# Designing a minibinder against a Leucobacter SprT-like domain-containing protein

Target sequence: MTVDRQRAADIARELIAEHLGDGWSFAFDTAKRRAGACHYTKHSITVSRYFTEQATQEEFTQVVLHEIAHALAGADAGHGPEWAVTARALGYSGARTLETPFAREKAAWLGSCPGGHDHYRYRRPTRPLSCSLCSKRFDKRFLIEWTFVPHSARKTR

Starting binder: MKRVVEQALFRFGNNTALVQLIKEETDDKVTYRLRIEPDAGDLSDEQIEEILEDFRDDYPDVELE

Modelled complex:
């Protein structure tokens, strides 16, 4: 039950106007791994269009509230107490967001490790990486083998 | 001069990371750096590369602070 894109934009703009005023704007961005962002210099909140395509209305709203809390608390607050109090007052509950990456079907680099885990990258990996599910620290026994697979060559089940 | 121009949240299972995009202006040069603050513990090299990949769509030369 994913949120309609126009409805999502209306929700975001209403929340932003309510809590931040007319000086702040909303836009969708093309991030594939982050759900939302607070742009302090531009006075803008953005949410990934790819995240939005897979999100419920509640999940989308929580991301917007998260970013509004950052705008209110300021960059120096991070996720500290001032941010946490602000976010709670806005109605942020910390509800689980979708796992990254949001647009796995667009990833042309598929990886596998000796442990049988699947990995996805949008750009050619620039250095050897080991599977973090097999071992938290880099371990050459669990190197990820990357294969380029164009979107046209992949089949979805 | 350094300032945070953007901030975003990344989630990796039960861990999250606050990522700040920092703009550095010196004499004739503008550069961008990422500051990554994980909530529960260190991120793996793979997770750090995922964050860099995401920002390099808009900031191709970005590196860690």
């Amino acid at each position: 039950m994913t949120v309609d894109r126009q409805r999502a934009a209306d929700i975001a703009r209403e929340l932003i106007a309510e809590h931040l005023g007319d000086g702040w704007s909303f836009a969708f961005d093309t991030a594939k791994r982050r759900a939302g962002a607070c742009h302090y210099t531009k006075h803008s909140i953005t949410v990934s269009r790819y995240f939005t395509e897979q999100a419920t209305q509640e999940e989308f709203t929580q991301v917007v509230l998260h970013e509004i809390a950052h705008a209110l608390a300021g960059a120096d607050a991070g996720h500290g107490p001032e941010w946490a109090v602000t976010a709670r007052a806005l109605g942020y509950s910390g509800a689980r967001t979708l796992e990254t990456p949001f647009a796995r079907e667009k990833a042309a680099w598929l990886g596998s490790c000796p442990g049988g885990h699947d990995h996805y990258r949008y750009r050619r990996p620039t250095r050897p990486l080991s599977c973090s599910l097999c071992s938290k620290r880099f371990d050459k026994r669990f190197l990820i083998e990357w294969t380029f697979v164009p979107h046209s060559a992949r089949k979805t089940r | 001069m350094k300032r945070v121009v953007e901030q975003a949240l990344f989630r990796f299972g039960n861990n999250t990371a606050l990522v700040q995009l920092i703009k550095e202006e010196t004499d004739d040069k503008v550069t961008y750096r990422l500051r990554i603050e994980p909530d529960a513990g260190d991120l793996s090299d793979e997770q750090i590369e995922e964050i860099l990949e995401d920002f390099r769509d808009d900031y191709p030369d970005v590196e860690l602070e």

Every structure and binding outcome described here was computed rather than measured.

## Tyrosine in place of Glu6

The Tyr6 variant was predicted to bind about as well as the starting design, which remained the template. On the binder's first strand, Glu6 had formed a salt bridge with target Arg34 and a hydrogen bond to target His39. The candidate could not be placed reliably, so the tyrosine's contacts were unknown.

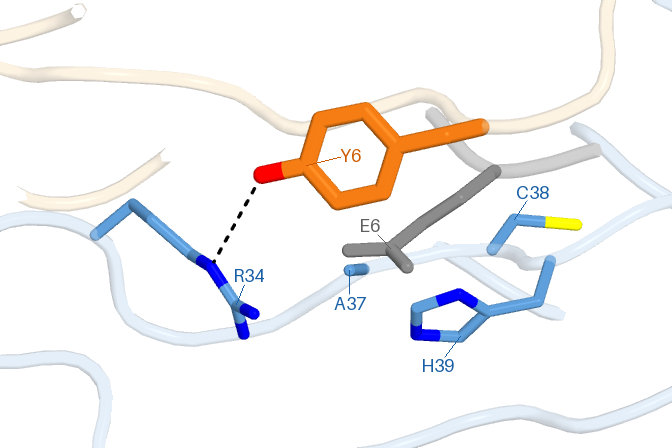
Tyrosine in place of Glu6 near target Arg34 and His39, with the old side chain gray, the new one orange and target residues blue. Here and below, any dashes link polar atoms that lie close in one sampled model; the discussion ignores those that don't recur across predictions.

## Tyrosine in place of Phe10, alanine in place of Glu49, aspartate in place of Phe55

Against the target, this candidate performed worse than the template in prediction. Binder Phe10 had rested on target Arg33 and Arg34; in the binder's helix, Glu49 had paired with target Arg127 and Phe55 had touched Arg34. With no dependable pose, the loss could not be traced to any one mutation.

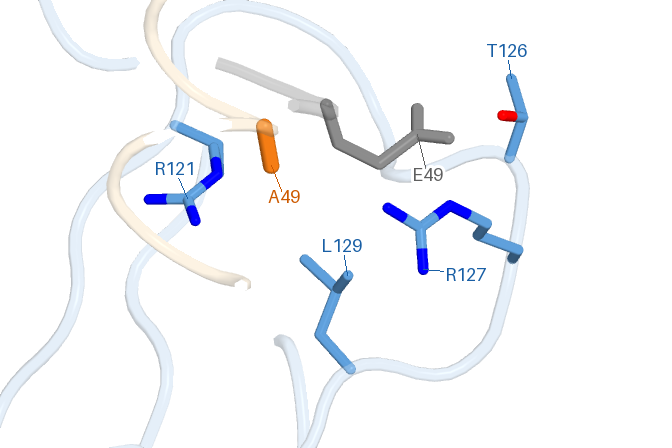
Alanine in place of Glu49, with target Arg121, Arg127 and Leu129.

## Methionine in place of Glu6

Adding Met6 was expected to make binding much tighter, and this candidate became the template. Methionine gave up the glutamate's polar bonds but still lay against target His39. Nearby, binder Arg3 and Val5 gained packing and a backbone hydrogen bond, respectively, with target Thr41. A flexible, nonpolar side chain may have let the strand settle more closely along the target.

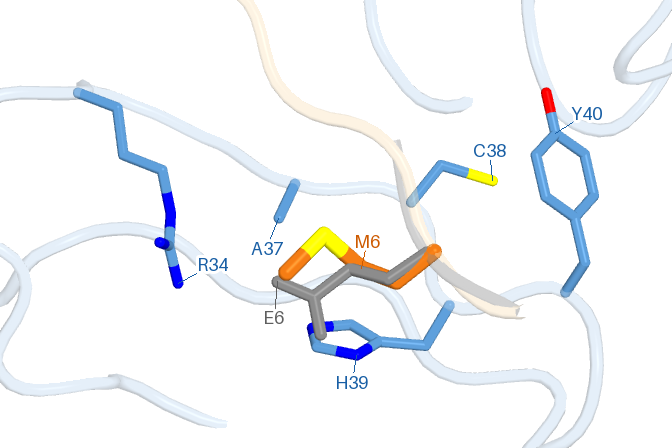
Methionine in place of Glu6, beside target Arg34 and His39.

## Leucine in place of Phe10, tryptophan in place of Arg11, serine in place of Glu46

Predicted binding suffered badly with these mutations. Binder Leu10 kept target Arg34 but lost Arg33, and Trp11 touched target Thr100 instead of Thr97. In the binder's helix, Ser46 bonded to target Arg121, abandoning the glutamate's hydrogen bonds to His119 and Ser132. Any of these changes could have contributed.

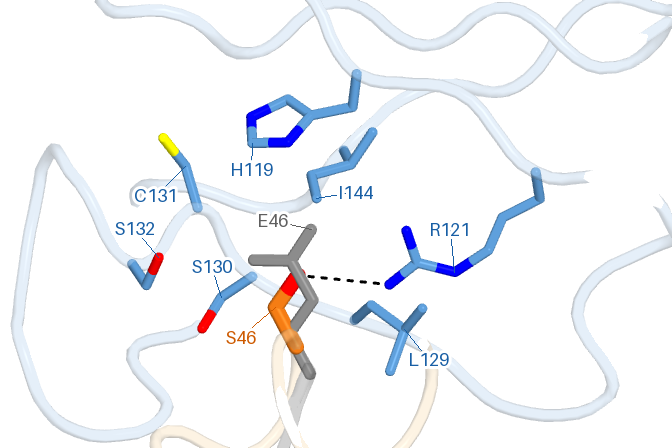
Serine in place of Glu46, with target His119, Arg121 and Ser132.

## Alanine in place of Val5, alanine in place of Asp39, leucine in place of Glu46

According to the modelling, this trio likely diminished binding. Binder Ala5 preserved the backbone pairing but lost valine's packing on target Thr41, and Ala39, in a loop, lost the hydrogen bond to target His79. Binder Leu46 lay against target Leu129, Ser132 and Ile144 without glutamate's hydrogen bonds. The new packing apparently did not cover the combined losses.

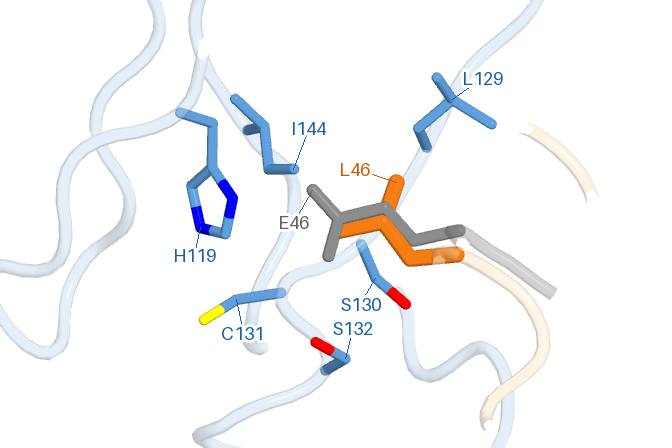
Leucine in place of Glu46, among target Leu129, Ser132 and Ile144.

## Arginine in place of Leu9, aspartate in place of Glu46, aspartate in place of Glu50

This variant was computed to bind much like the template, which was kept. Binder Arg9 added hydrogen bonds to target His66 and Tyr92. The shorter Asp46 left target His119 and Ser132 for a salt bridge with Arg121, while Asp50 paired with both Arg33 and Arg121. Keeping the helix acidic may have allowed an even exchange of partners.

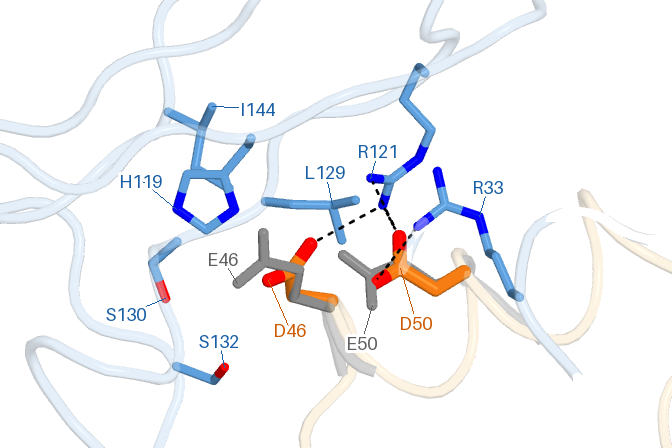
Aspartates in place of Glu46 and Glu50, with target Arg33, His119, Arg121 and Ser132.

## Isoleucine in place of Arg3, arginine in place of Gln7, glutamate in place of Asp39

This candidate fared far worse than the template in prediction. Binder Ile3 hardly reached target Thr41, and Val5 lost its backbone bond there. Binder Arg7 traded a hydrogen bond to target His70 for one to the Ala75 backbone, which Gln20 lost, while Glu39 still bonded to target His79. Disturbance along the first strand was a plausible cause.

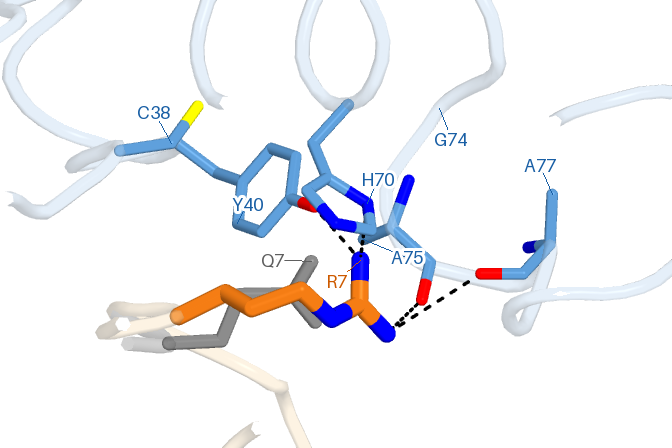
Arginine in place of Gln7, near target Tyr40, His70 and Ala75.

## Isoleucine in place of Val5

Introducing Ile5 was expected to weaken binding. Like valine, it touched target Thr41 and paired with the Tyr40 backbone, but the backbone bond to Thr41 disappeared. The extra methyl group may have hindered close pairing.

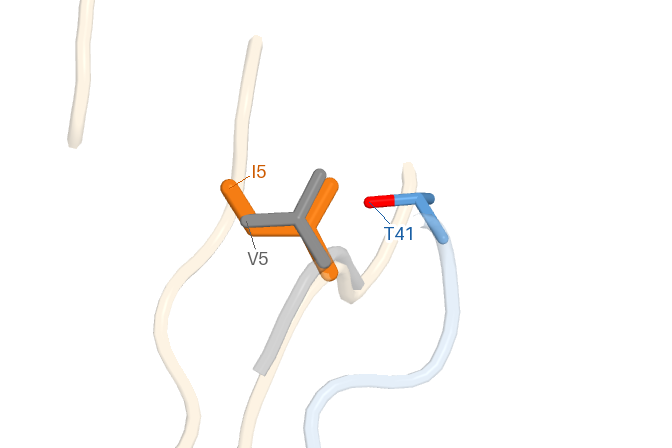
Isoleucine in place of Val5, beside target Thr41.

## Leucine in place of Arg11

With Leu11, modelled binding declined. The leucine left target Thr97 for a nonpolar patch of Ala35, Phe51 and Leu98, and binder Leu9 gained backbone bonds to target Ala35 and Gly36. However, binder Arg3 lost target Thr41, and Glu53 lost a salt bridge to target Arg33. Those distant losses may have outweighed a good local fit.

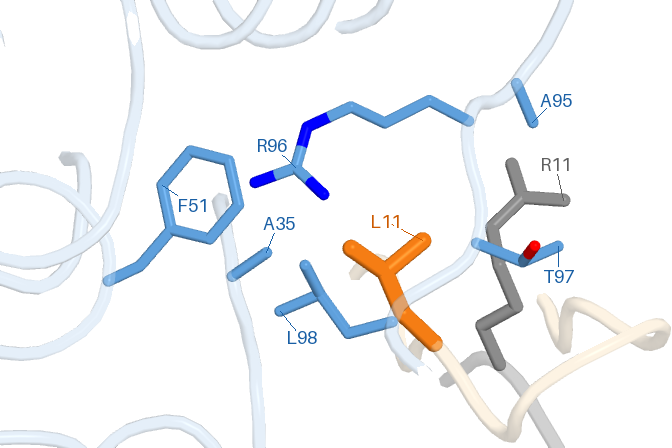
Leucine in place of Arg11, with target Ala35, Phe51 and Leu98.

## Threonine in place of Arg3, isoleucine in place of Val4, glutamine in place of Met6

The predictions indicated that these mutations greatly reduced binding. Binder Ile4 kept valine's contacts with target Tyr40 and Ala75, and Gln6 lay against target Ala37 and His39. Binder Thr3 only grazed target Thr41, where Val5 again lost its backbone bond. Both the shorter side chain at position 3 and the polar one at 6 were suspects.

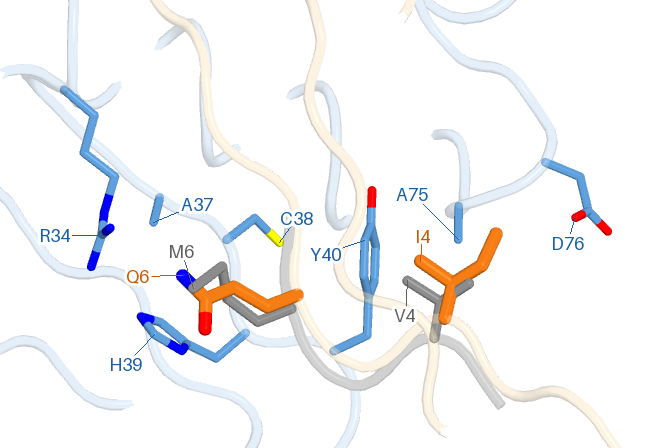
Glutamine in place of Met6 and isoleucine in place of Val4, with target His39, Tyr40 and Ala75.

## Glutamate in place of Leu18, threonine in place of Ser44, glutamate in place of Asp54

This variant was predicted to be a far weaker binder than the template. On the second strand, Glu18 replaced leucine's packing on target His70, Gly78 and His79 with hydrogen bonds to His66, His70 and His79. Binder Thr44 made no lasting contact, and Glu54 lost aspartate's salt bridge to target Arg34. The binder shifted, loosening the start of its first strand.

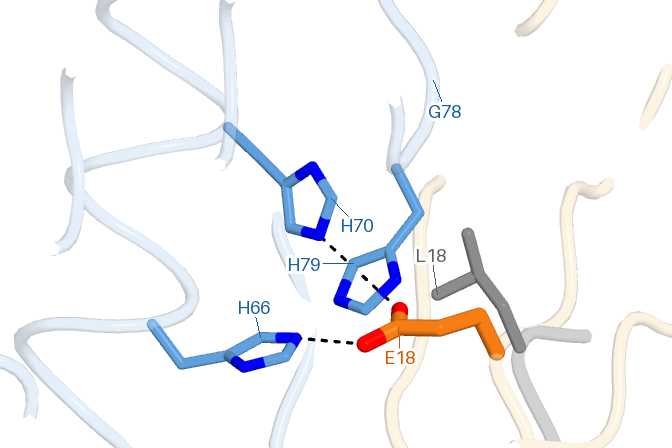
Glutamate in place of Leu18, among target His66, His70 and His79.

## Glutamate in place of Leu18

On its own, Glu18 also performed far worse than the template in the calculations. It engaged the same three target histidines, but binder Gln7 lost its hydrogen bonds to target Tyr40 and His70, and Val5 its backbone bond to Thr41. In this setting, the new bonds may not have repaid the cost of partly burying a charge.

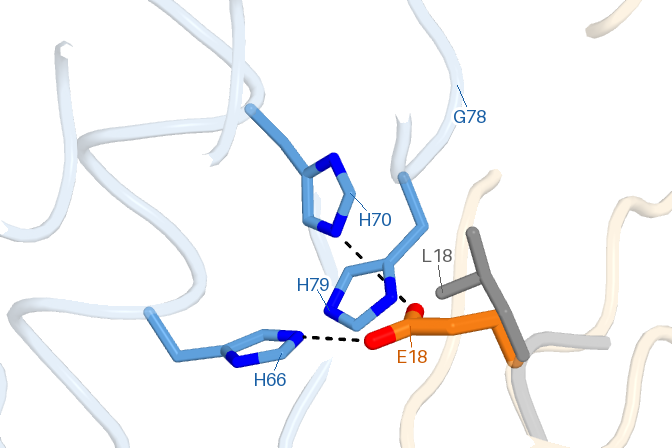
Glutamate in place of Leu18, with target His66, His70, Gly78 and His79.

## Tyrosine in place of Phe55

Adding Tyr55 was expected to make binding weaker. It packed against target Arg34, which phenylalanine had only brushed, but binder Leu18 lost target His70 and His79, and Val5 its backbone bond to Thr41. A small local gain seemed to come at a price elsewhere.

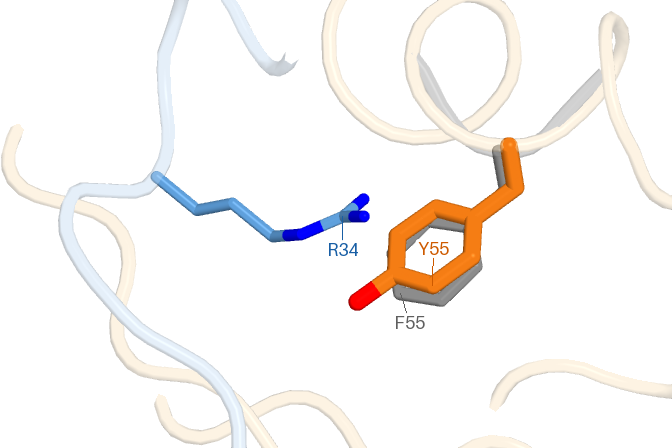
Tyrosine in place of Phe55 beside target Arg34, with the old binder laid onto the new pose.

## Leucine in place of Phe10

Computed binding suffered with Leu10, although it touched target Arg33 and Arg34 as phenylalanine had. The binder gained a few contacts elsewhere but lost those from Val5 to the target's Thr41 backbone and from Leu18 to His70. A flat aromatic ring may suit these arginines better than a branched chain.

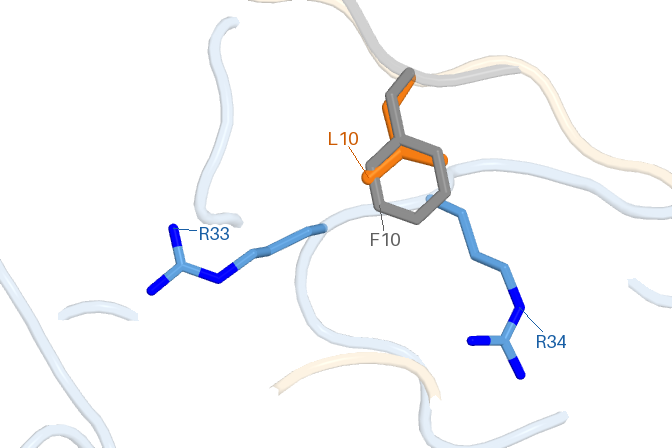
Leucine in place of Phe10, against target Arg33 and Arg34.

## Leucine in place of Arg11, glutamate in place of Leu18, arginine in place of Gln47

By the modelling, this combination likely enhanced binding, and it became the template. Binder Leu11 packed on target Ala35, Phe51 and Arg96 and paired with the Thr100 backbone, while Leu9 paired with Ala35 and Gly36. Binder Glu18 bonded to the three histidines, and Arg47, in the helix, hydrogen-bonded to target Ser132, which glutamine had scarcely reached.

Leu11 and Glu18 had each been unfavorable alone. Extended strand pairing may have helped accommodate the glutamate, but Arg47 was never tested separately, so the credit belonged to the set.

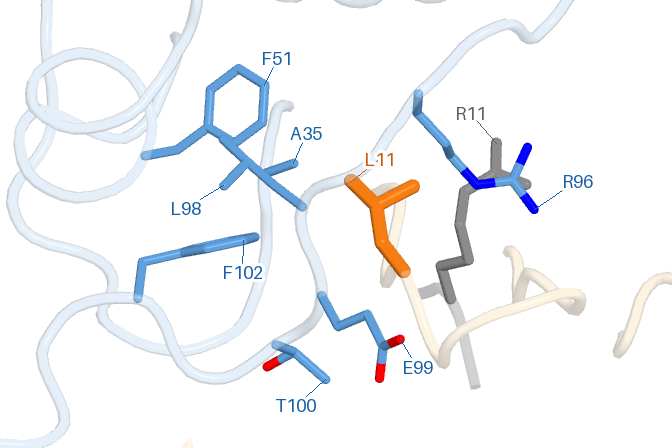
Leucine in place of Arg11, with target Ala35, Phe51, Arg96 and Thr100.

## Leucine in place of Val4

The Leu4 variant was no different from the new template in predicted binding and was not kept. It covered target Tyr40 and Ala75 just as valine had, suggesting that either nonpolar side chain sufficed.

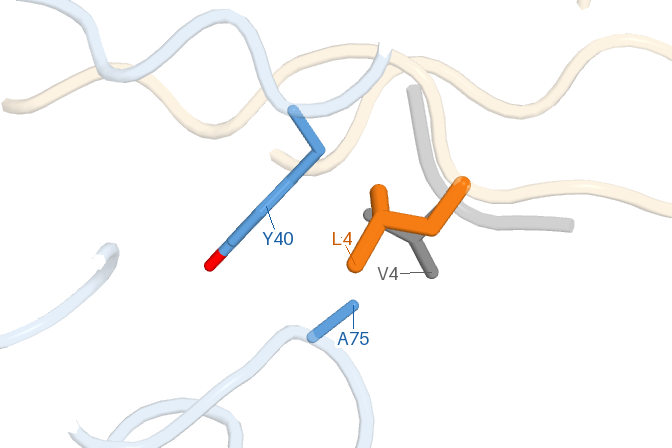
Leucine in place of Val4, against target Tyr40 and Ala75.

## Asparagine in place of Gln7

The Asn7 variant performed on par with the template in prediction and was likewise set aside. It kept the backbone pairing with target Cys38 and the packing on Tyr40 and His70, while its hydrogen bond moved from Tyr40 to His70, apparently an even trade.

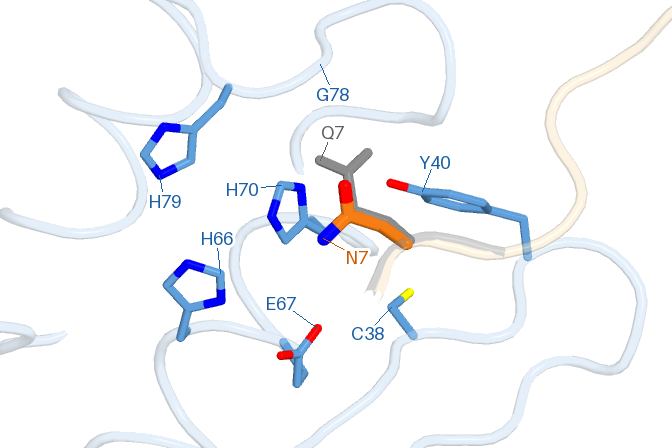
Asparagine in place of Gln7, with target Cys38, Tyr40 and His70.

## What the predictions favored

The best design carried Met6, Leu11, Glu18 and Arg47. It had a confidently modelled interface and was predicted to bind far better than the starting design.

Final binder: MKRVVMQALFLFGNNTAEVQLIKEETDDKVTYRLRIEPDAGDLSDERIEEILEDFRDDYPDVELE

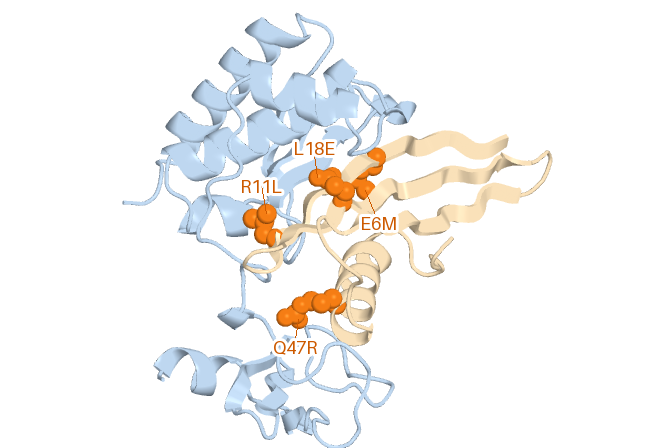
The final complex, with the target pale blue, the binder pale orange and side chains that differ from the start as orange spheres.

The predictions favored a first strand that paired, through binder positions 5, 7, 9 and 11, with the backbone of target Tyr40, Cys38, Gly36, Ala35 and Thr100. Along it, they preferred valine or leucine at 4, valine at 5, an amide at 7, phenylalanine at 10 and, most clearly, methionine at 6 against target His39. Leucine at 11 and glutamate at 18 paid off only together with arginine at 47.

The helix presented an acidic face to an arginine-rich surface: binder Glu49, Glu50, Glu53, Asp54, Asp57 and Asp58 met target Arg33, Arg34, Arg121, Arg123 and Arg127, while Glu46 bonded to target His119 and Ser132.

The single mutations to avoid were isoleucine at 5, leucine at 10, tyrosine at 55, and Leu11 or Glu18 alone. Shortening Arg3 or removing the charge at 46 or 49 was also disfavored, though only as part of combinations.